The target was a Halobacterial output domain-containing protein from Natrialbaceae, and the sequence used may represent a single domain of it. The binding site combined a stretch of β-strand, whose backbone was available for hydrogen bonding, with a neighboring helix and residues near the N-terminus.

The target sequence was: MNTEHLEYEWSETPPSIAIIEAIASLENCPSTELGPTHGIVLSDTIDPEALDRLVTTGESVSVAFSVGEYDVKLTEKMLLVRDT

The binder was a nanobody (VHH) with the starting sequence: QVQLVESGGGLVQAGGSLRLSCAASGRTSSIKTMGWYRQAPGKQRELVAAITSNGYTKYGDFVKGRFTISRGNAKNTVYLQMNSLSVEDTAVYYCAASEFIMIGLGFDNPELYDYWGQGTQVTVSS

Predicted starting complex, target first:
């Protein structure tokens, strides 16, 4: 693992926020517009606070789900997002 | 279908610089991550640098600040500025692209990259 913090760190940005930012990038809009304008609300699919605690506690955990038209997979070490 | 074409490789003296370019063509709207891997003889491919469409980047540990990845204006081109080159940097450099936005160890997993260029040779002479 890279120790120079050149990679994304969950302690700096919670997984739930990283997911929203990635999806907003795919929608070409600000993250604040996902709910009001695009109807994409992470909490409709999964509890963001619980997700953040689960992934950041240092366990070997993998979480996969869909929100809107996007597939999301994340662990404590990576996030993958793509549209379907 | 996406095609990746590398350019800018060649022979350079140690301490020198090269700039690699990779241009994507075809159905490029699905590409969310582009980057560079390298493979020296007898070694496995390893991540050099990658950048996502939303600006996330990762560099291989061996880069140590010597290389910089950047995107072109059209987002279908990436550049790798390689400075302070040494003999250990001699390898075939491959452009790679993925339909995923990635963070963390996703960048280091070549199985997540859907498209690969033919490679460009970089040779650093002492």
């Amino acid at each position: 693992m890279n120790t120079e913090h050149l990679e994304y760190e969950w302690s700096e940005t919670p997984p739930s926020i990283a997911i929203i930012e990635a999806i907003a990038s795919l929608e070409n809009c600000p993250s604040t517009e996902l709910g009001p304008t695009h109807g994409i609300v992470l909490s409709d699919t999964i509890d963001p606070e619980a997700l953040d605690r689960l992934v950041t506690t240092g366990e070997s955990v993998s979480v996969a789900f869909s929100v809107g038209e996007y597939d999301v997979k994340l662990t404590e070490k990576m996030l993958l997002v793509r549209d379907t | 279908q996406v095609q990746l074409v590398e350019s800018g490789g060649g022979l350079v003296q140690a301490g020198g610089s090269l700039r690699l370019s990779c241009a994507a063509s075809g159905r490029t709207s699905s590409i969310k991550t582009m980057g560079w891997y390298r493979q020296a003889p007898g070694k496995q491919r390893e991540l050099v640098a990658a950048i996502t469409s939303n600006g996330y980047t990762k560099y291989g540990d061996f880069v140590k600040g010597r290389f910089t990845i950047s995107r072109g204006n059209a987002k279908n081109t990436v550049y790798l500025q390689m400075n302070s080159l040494s003999v250990e940097d001699t390898a075939v450099y491959y452009c790679a692209a993925s339909e995923f936005i990635m963070i963390g160890l996703g960048f280091d997993n070549p199985e997540l990259y859907d498209y690969w260029g033919q490679g460009t040779q970089v040779t650093v002479s002492s």

All structures and effects on binding described here were computed, not measured. Residues are numbered sequentially along each chain, not by an antibody scheme.

In the starting model, the binder's CDR3 lay along the target strand. Its I101, I103 and L105 formed backbone hydrogen bonds with target V81, L79 and K77, respectively, while its F100, M102 and L112 gathered around target L80. CDR1 touched the helix, and CDR2 reached both the helix and the N-terminal segment. Each mutant was made from, and compared with, the best design up to that point, called the working design.

The CDR3 replacement I103P was expected to reduce affinity. Isoleucine had packed against target Y8 and L79 and formed a backbone hydrogen bond with L79, whereas the mutant could not be placed reliably on the target. Proline lacks an amide hydrogen and restricts the backbone, so it probably disturbed the pairing with the strand.

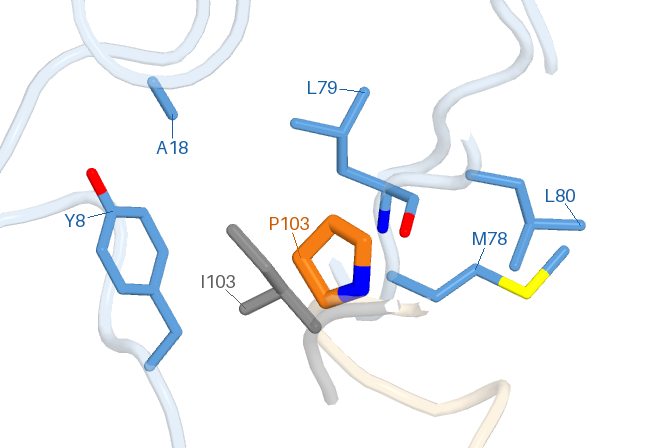
Binder replacement I103P is shown near target Y8, A18 and L79, with the old side chain in gray, the new one in orange and target residues in blue. Dashes in these pictures mark polar contacts in a single prediction; the description keeps to bonds found in a majority of the models.

For S53W/F100G, the prediction was weaker binding. S53 in CDR2 had only grazed target S25, but F100 had rested against target L80 and R82. No dependable pose emerged. Glycine removed an aromatic surface and tryptophan added bulk beside the helix, and either could have been responsible.

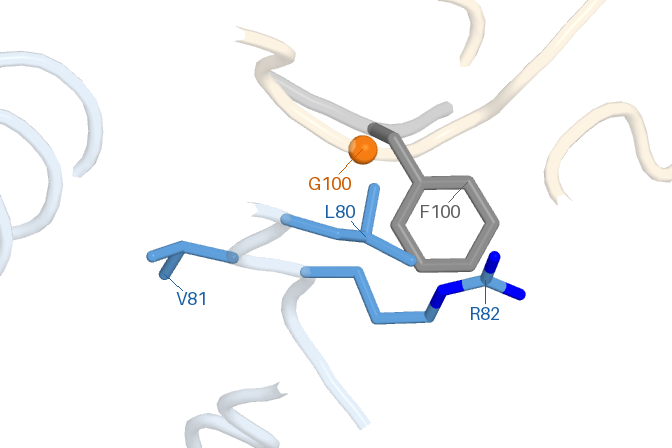
Binder replacement F100G is shown with target L80, V81 and R82.

Y56M/I101T was expected to lower affinity. Y56 in CDR2 had contacted target Y8, and I101 had lain against A22 and L26 of the target helix. The mutant's position was uncertain, but threonine's smaller, more polar side chain may have suited that nonpolar patch poorly. Its effect could not be separated from that of Y56M.

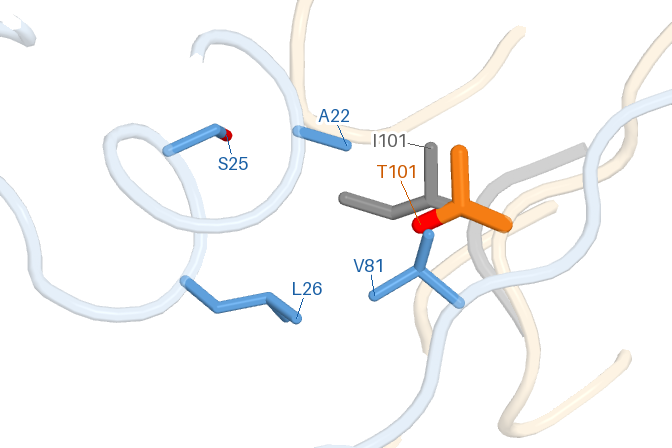
Binder replacement I101T is shown among target A22, S25, L26 and V81.

Combining F100V with I103D was predicted to reduce affinity sharply. Both original residues had packed along the target strand, and the mutant had no convincing binding mode. Valine offered less surface to target L80 and R82, while aspartate would have brought a charge beside target Y8 and L79, where shedding its water could be costly.

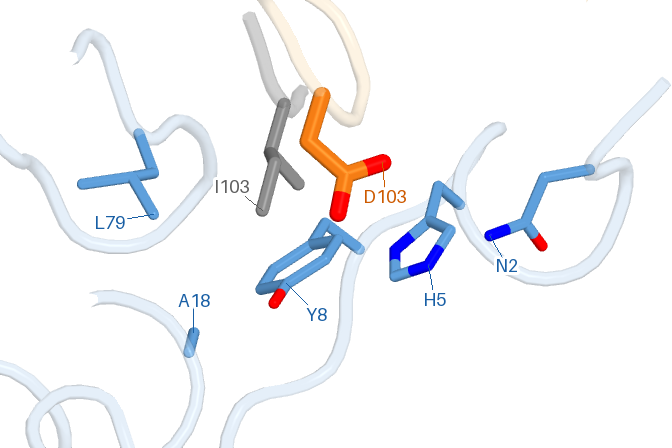
Binder replacement I103D appears with target residues including Y8, A18 and L79.

With F100V/G106V, expected affinity fell. The ring that had met target L80 and R82 was again removed, and a branched side chain replaced a CDR3 glycine that had lightly touched target M78 and L80. Lost packing or crowding in the loop was plausible, although there was no reliable complex in which to check either.

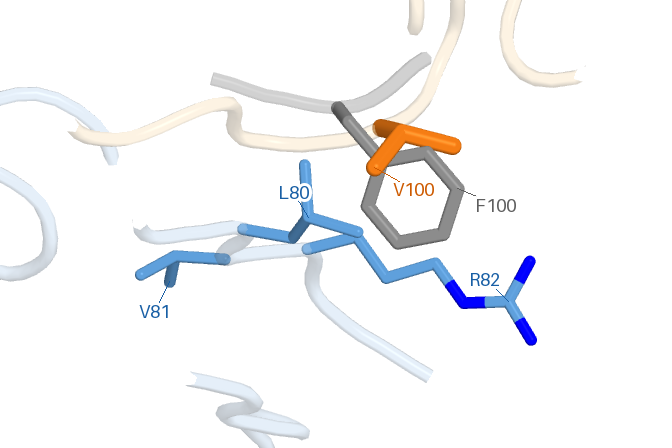
Binder replacement F100V is drawn beside target L80, V81 and R82.

The mutant S53P/L112M was predicted to bind less tightly. Binder L112 had helped cover target L80, whereas S53 had made only marginal contact with target S25. The new contacts could not be established. Proline may have distorted CDR2, or the more flexible methionine may have fitted against L80 less well.

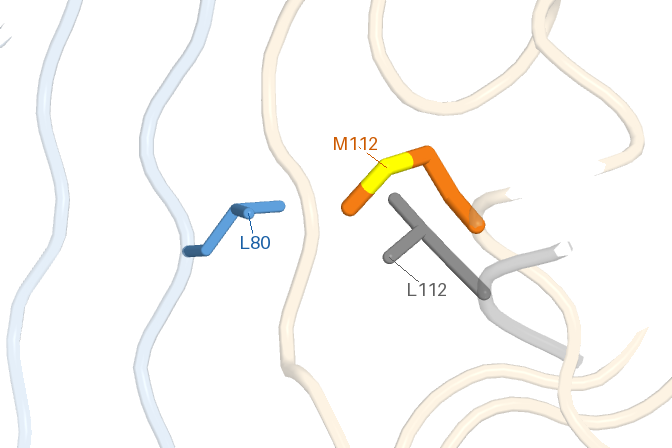
Binder replacement L112M is shown next to target L80.

E99Q/G106L, both in CDR3, was expected to reduce affinity greatly. E99 had merely brushed target V81 and R82, as G106 had target M78 and L80, and the mutant gave no trustworthy pose. Such light contacts did not explain so large a loss, although leucine may have lacked room, and glutamine may have removed an attraction to R82.

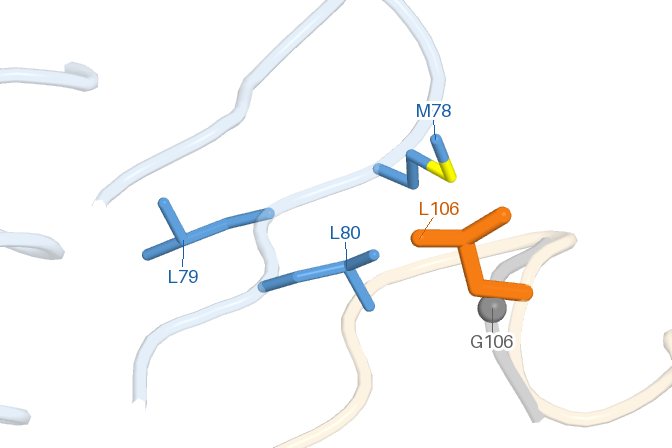
Binder replacement G106L is shown alongside target M78, L79 and L80.

For F100E/I101V, the computed loss of affinity was large. These neighbors had engaged different surfaces, F100 meeting target L80 and R82 and I101 meeting target A22 and L26, and the mutant's placement was unresolved. Glutamate might in principle pair with R82, but it would cover L80 poorly, and valine would shorten the reach toward the helix.

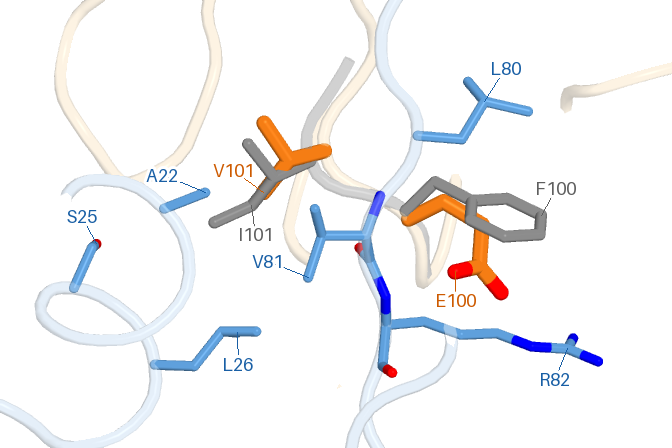
Binder replacements F100E/I101V appear with target A22, L26, L80, V81 and R82.

The single CDR2 replacement Y59L was expected to leave affinity essentially unchanged. Tyrosine had packed against target L6, whereas leucine made no persistent contact with the target, which suggested that this interaction contributed little. The replacement was not retained.

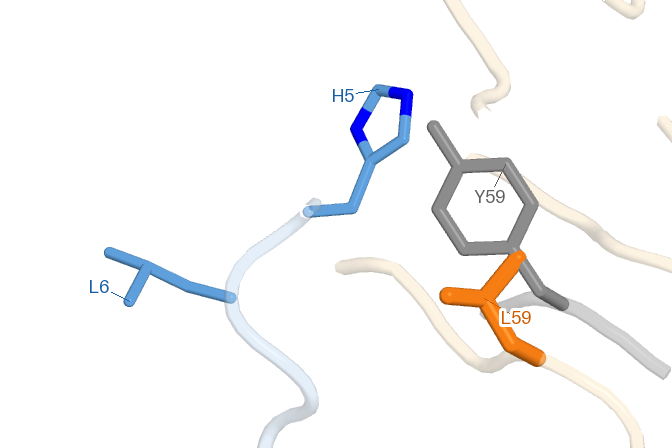
Binder replacement Y59L is shown near target H5 and L6.

K58N/F100D lowered the predicted affinity. K58 in CDR2 had formed a salt bridge with target E7, which neutral asparagine could not reproduce, and aspartate was an unlikely substitute for the ring against target L80 and R82. Without a credible pose or separate mutants, the loss could not be assigned to either change.

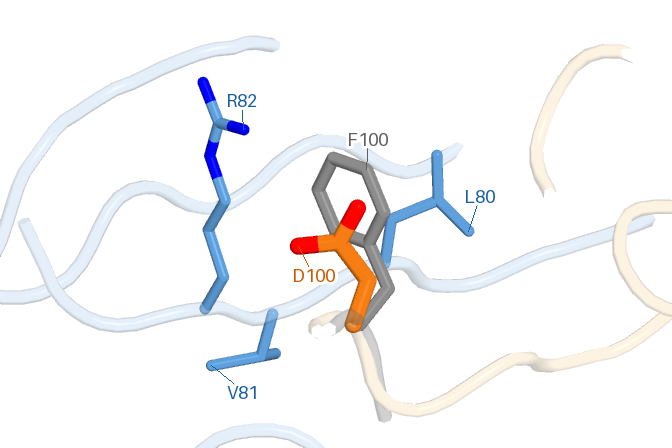
Binder replacement F100D is drawn with target L80, V81 and R82.

The CDR2 pair N54D/Y59F was expected to reduce affinity. N54 had sat against target S25 and Y59 against target L6, but the mutant's contacts were uncertain. Because position 59 had already tolerated leucine, the new charge at position 54 seemed the likelier cause.

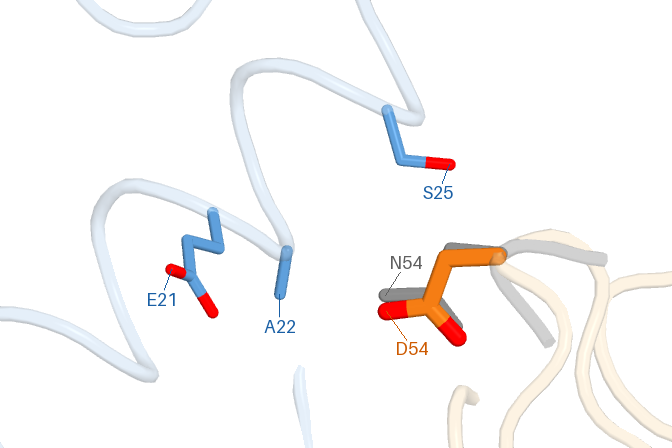
Binder replacement N54D is shown beside target E21, A22 and S25.

With Y59V/G104H, the modelled affinity declined. Binder Y59 had contacted target L6, while G104 had just touched target K77 and M78 from between two backbone-bonded CDR3 residues. No reliable pose was found. Histidine may have crowded this stretch, although a contribution from valine was not excluded.

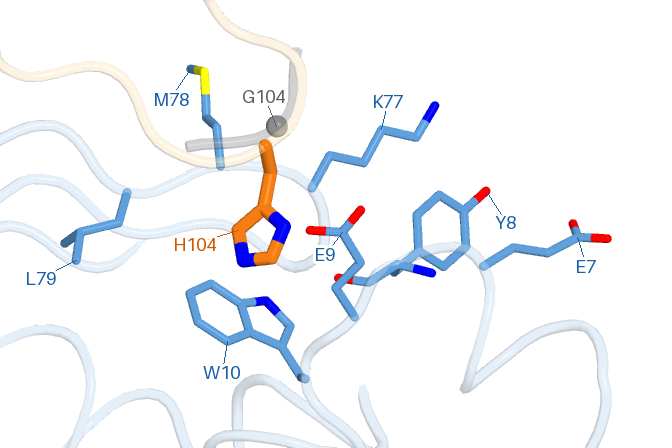
Binder replacement G104H appears among target residues including Y8, W10, K77 and M78.

On its own, N54D was predicted to weaken binding, so the loss seen earlier did not require Y59F. Asparagine had lain against target S25, whereas the mutant lacked a well-defined pose. Aspartate resembles asparagine in size, but it cannot donate a side-chain hydrogen bond and might have been repelled by nearby target E21, suggesting that a neutral amide suited this face of the helix better. The starting sequence remained the working design.

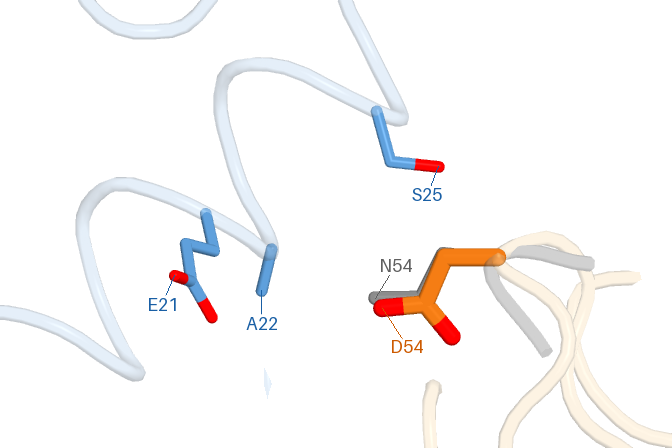
The single binder replacement N54D is drawn with target E21, A22 and S25.

F100Y/I103Q was expected to enhance affinity, and it became the working design. Y100 kept the contacts with target L80 and R82 and added one with V81. Q103 preserved both the packing against target Y8 and L79 and the backbone hydrogen bond to L79. The pair apparently introduced polar groups without sacrificing the ring or the strand pairing, although neither replacement could be credited alone.

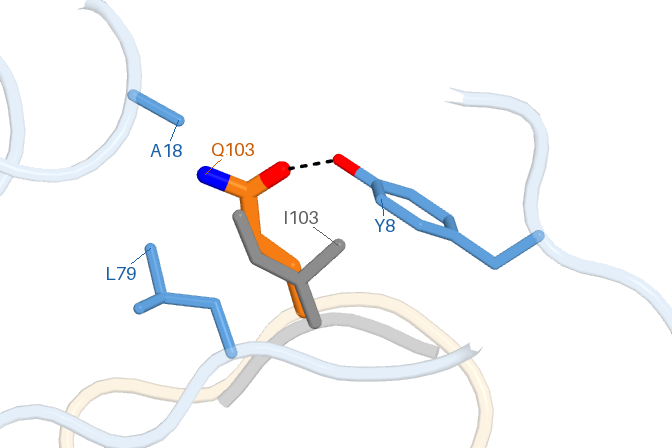
Binder replacement I103Q is shown with target Y8, A18 and L79.

For Y100S/D108Q, predicted affinity dropped steeply. Y100 had spanned target L80, V81 and R82, whereas D108 in CDR3 had no lasting target contact. The mutant could not be positioned with confidence. Serine retained a hydroxyl but no ring, again pointing to a need for aromatic surface, though an indirect effect of D108Q remained possible.

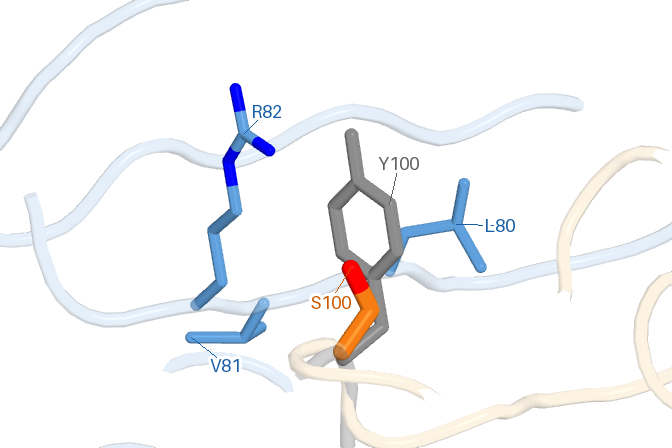
Binder replacement Y100S appears beside target L80, V81 and R82.

The CDR2 replacement Y56R was expected to enhance affinity greatly and was carried forward. In the working design, Y56 had only skimmed target E21, and arginine made no stable target contact. Elsewhere, binder Q103 gained a hydrogen bond to target E9 and packing against target W10. The benefit may therefore have been indirect, arising from a shift in pose or from long-range attraction to this acidic target.

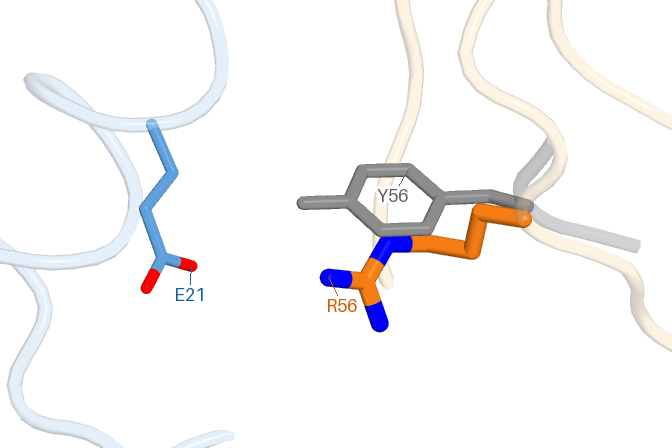
Binder replacement Y56R is shown with target E21.

T52N/I101Y brought a large gain in predicted affinity, and both replacements entered the working design. I101 had by then packed only against target L26. Tyrosine reached target A22, L26 and V81 while keeping the backbone hydrogen bond with V81, and binder K32 gained a salt bridge to target D83. Position 52 in CDR2 had no consistent target contact before or after. Better filling of the space between helix and strand was the simplest interpretation, but T52N may have helped by influencing loop shape.

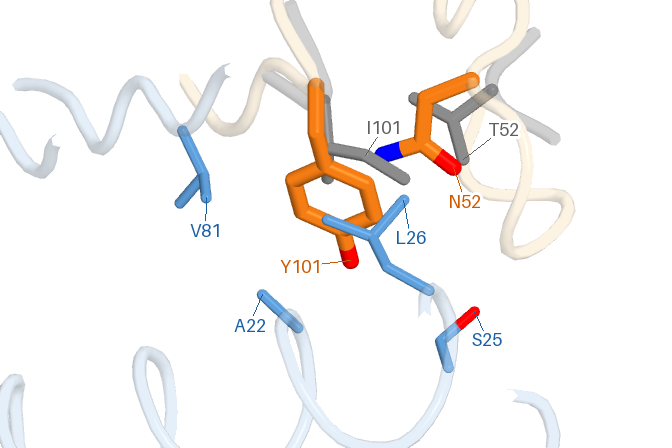
Binder replacements T52N/I101Y are shown with target A22, S25, L26 and V81.

Y101D/G106Y was expected to reduce affinity severely and was not kept. Aspartate put a charge where the ring had met nonpolar target A22, L26 and V81, while tyrosine added bulk where glycine had only grazed target M78 and L80. Either could have disrupted binding, and the model offered no dependable arrangement to distinguish them.

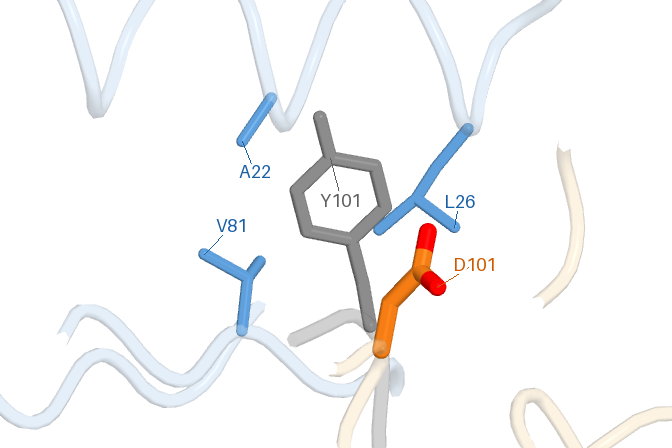
Binder replacement Y101D is shown with target A22, L26 and V81.

The best design overall was therefore T52N/Y56R/F100Y/I101Y/I103Q, which had a confidently modelled interface and was expected to bind far more tightly than the starting nanobody.

Its sequence was: QVQLVESGGGLVQAGGSLRLSCAASGRTSSIKTMGWYRQAPGKQRELVAAINSNGRTKYGDFVKGRFTISRGNAKNTVYLQMNSLSVEDTAVYYCAASEYYMQGLGFDNPELYDYWGQGTQVTVSS

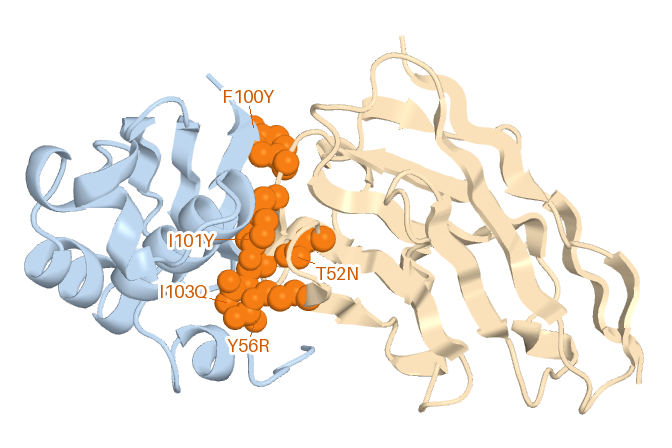
The final complex is shown with the target in pale blue, the binder in pale orange and the side chains that differ from the start as orange spheres.

Taken together, the predictions favored a binder whose CDR3 backbone, at positions 101, 103 and 105, paired with target V81, L79 and K77. Position 100 appeared to need an aromatic ring, and in the final model its tyrosine packed against target L80 and R82 and hydrogen-bonded to R82. Nonpolar binder M102 and L112 also covered target L80. The favored design placed a large aromatic residue at 101, against target A22, L26 and V81, and a neutral glutamine at 103, reaching target E9 and W10. Around this core, binder K32 met target L26 and D83, a neutral amide at 54 hydrogen-bonded to target S25, and arginine was preferred to tyrosine at 56 despite lacking a steady contact.

The predictions argued most directly against proline at binder position 103 and aspartate at 54. On the weaker evidence of paired replacements, they also disfavored small or acidic residues at 100 and 101, aspartate at 103, and larger residues in place of the glycines at 104 and 106.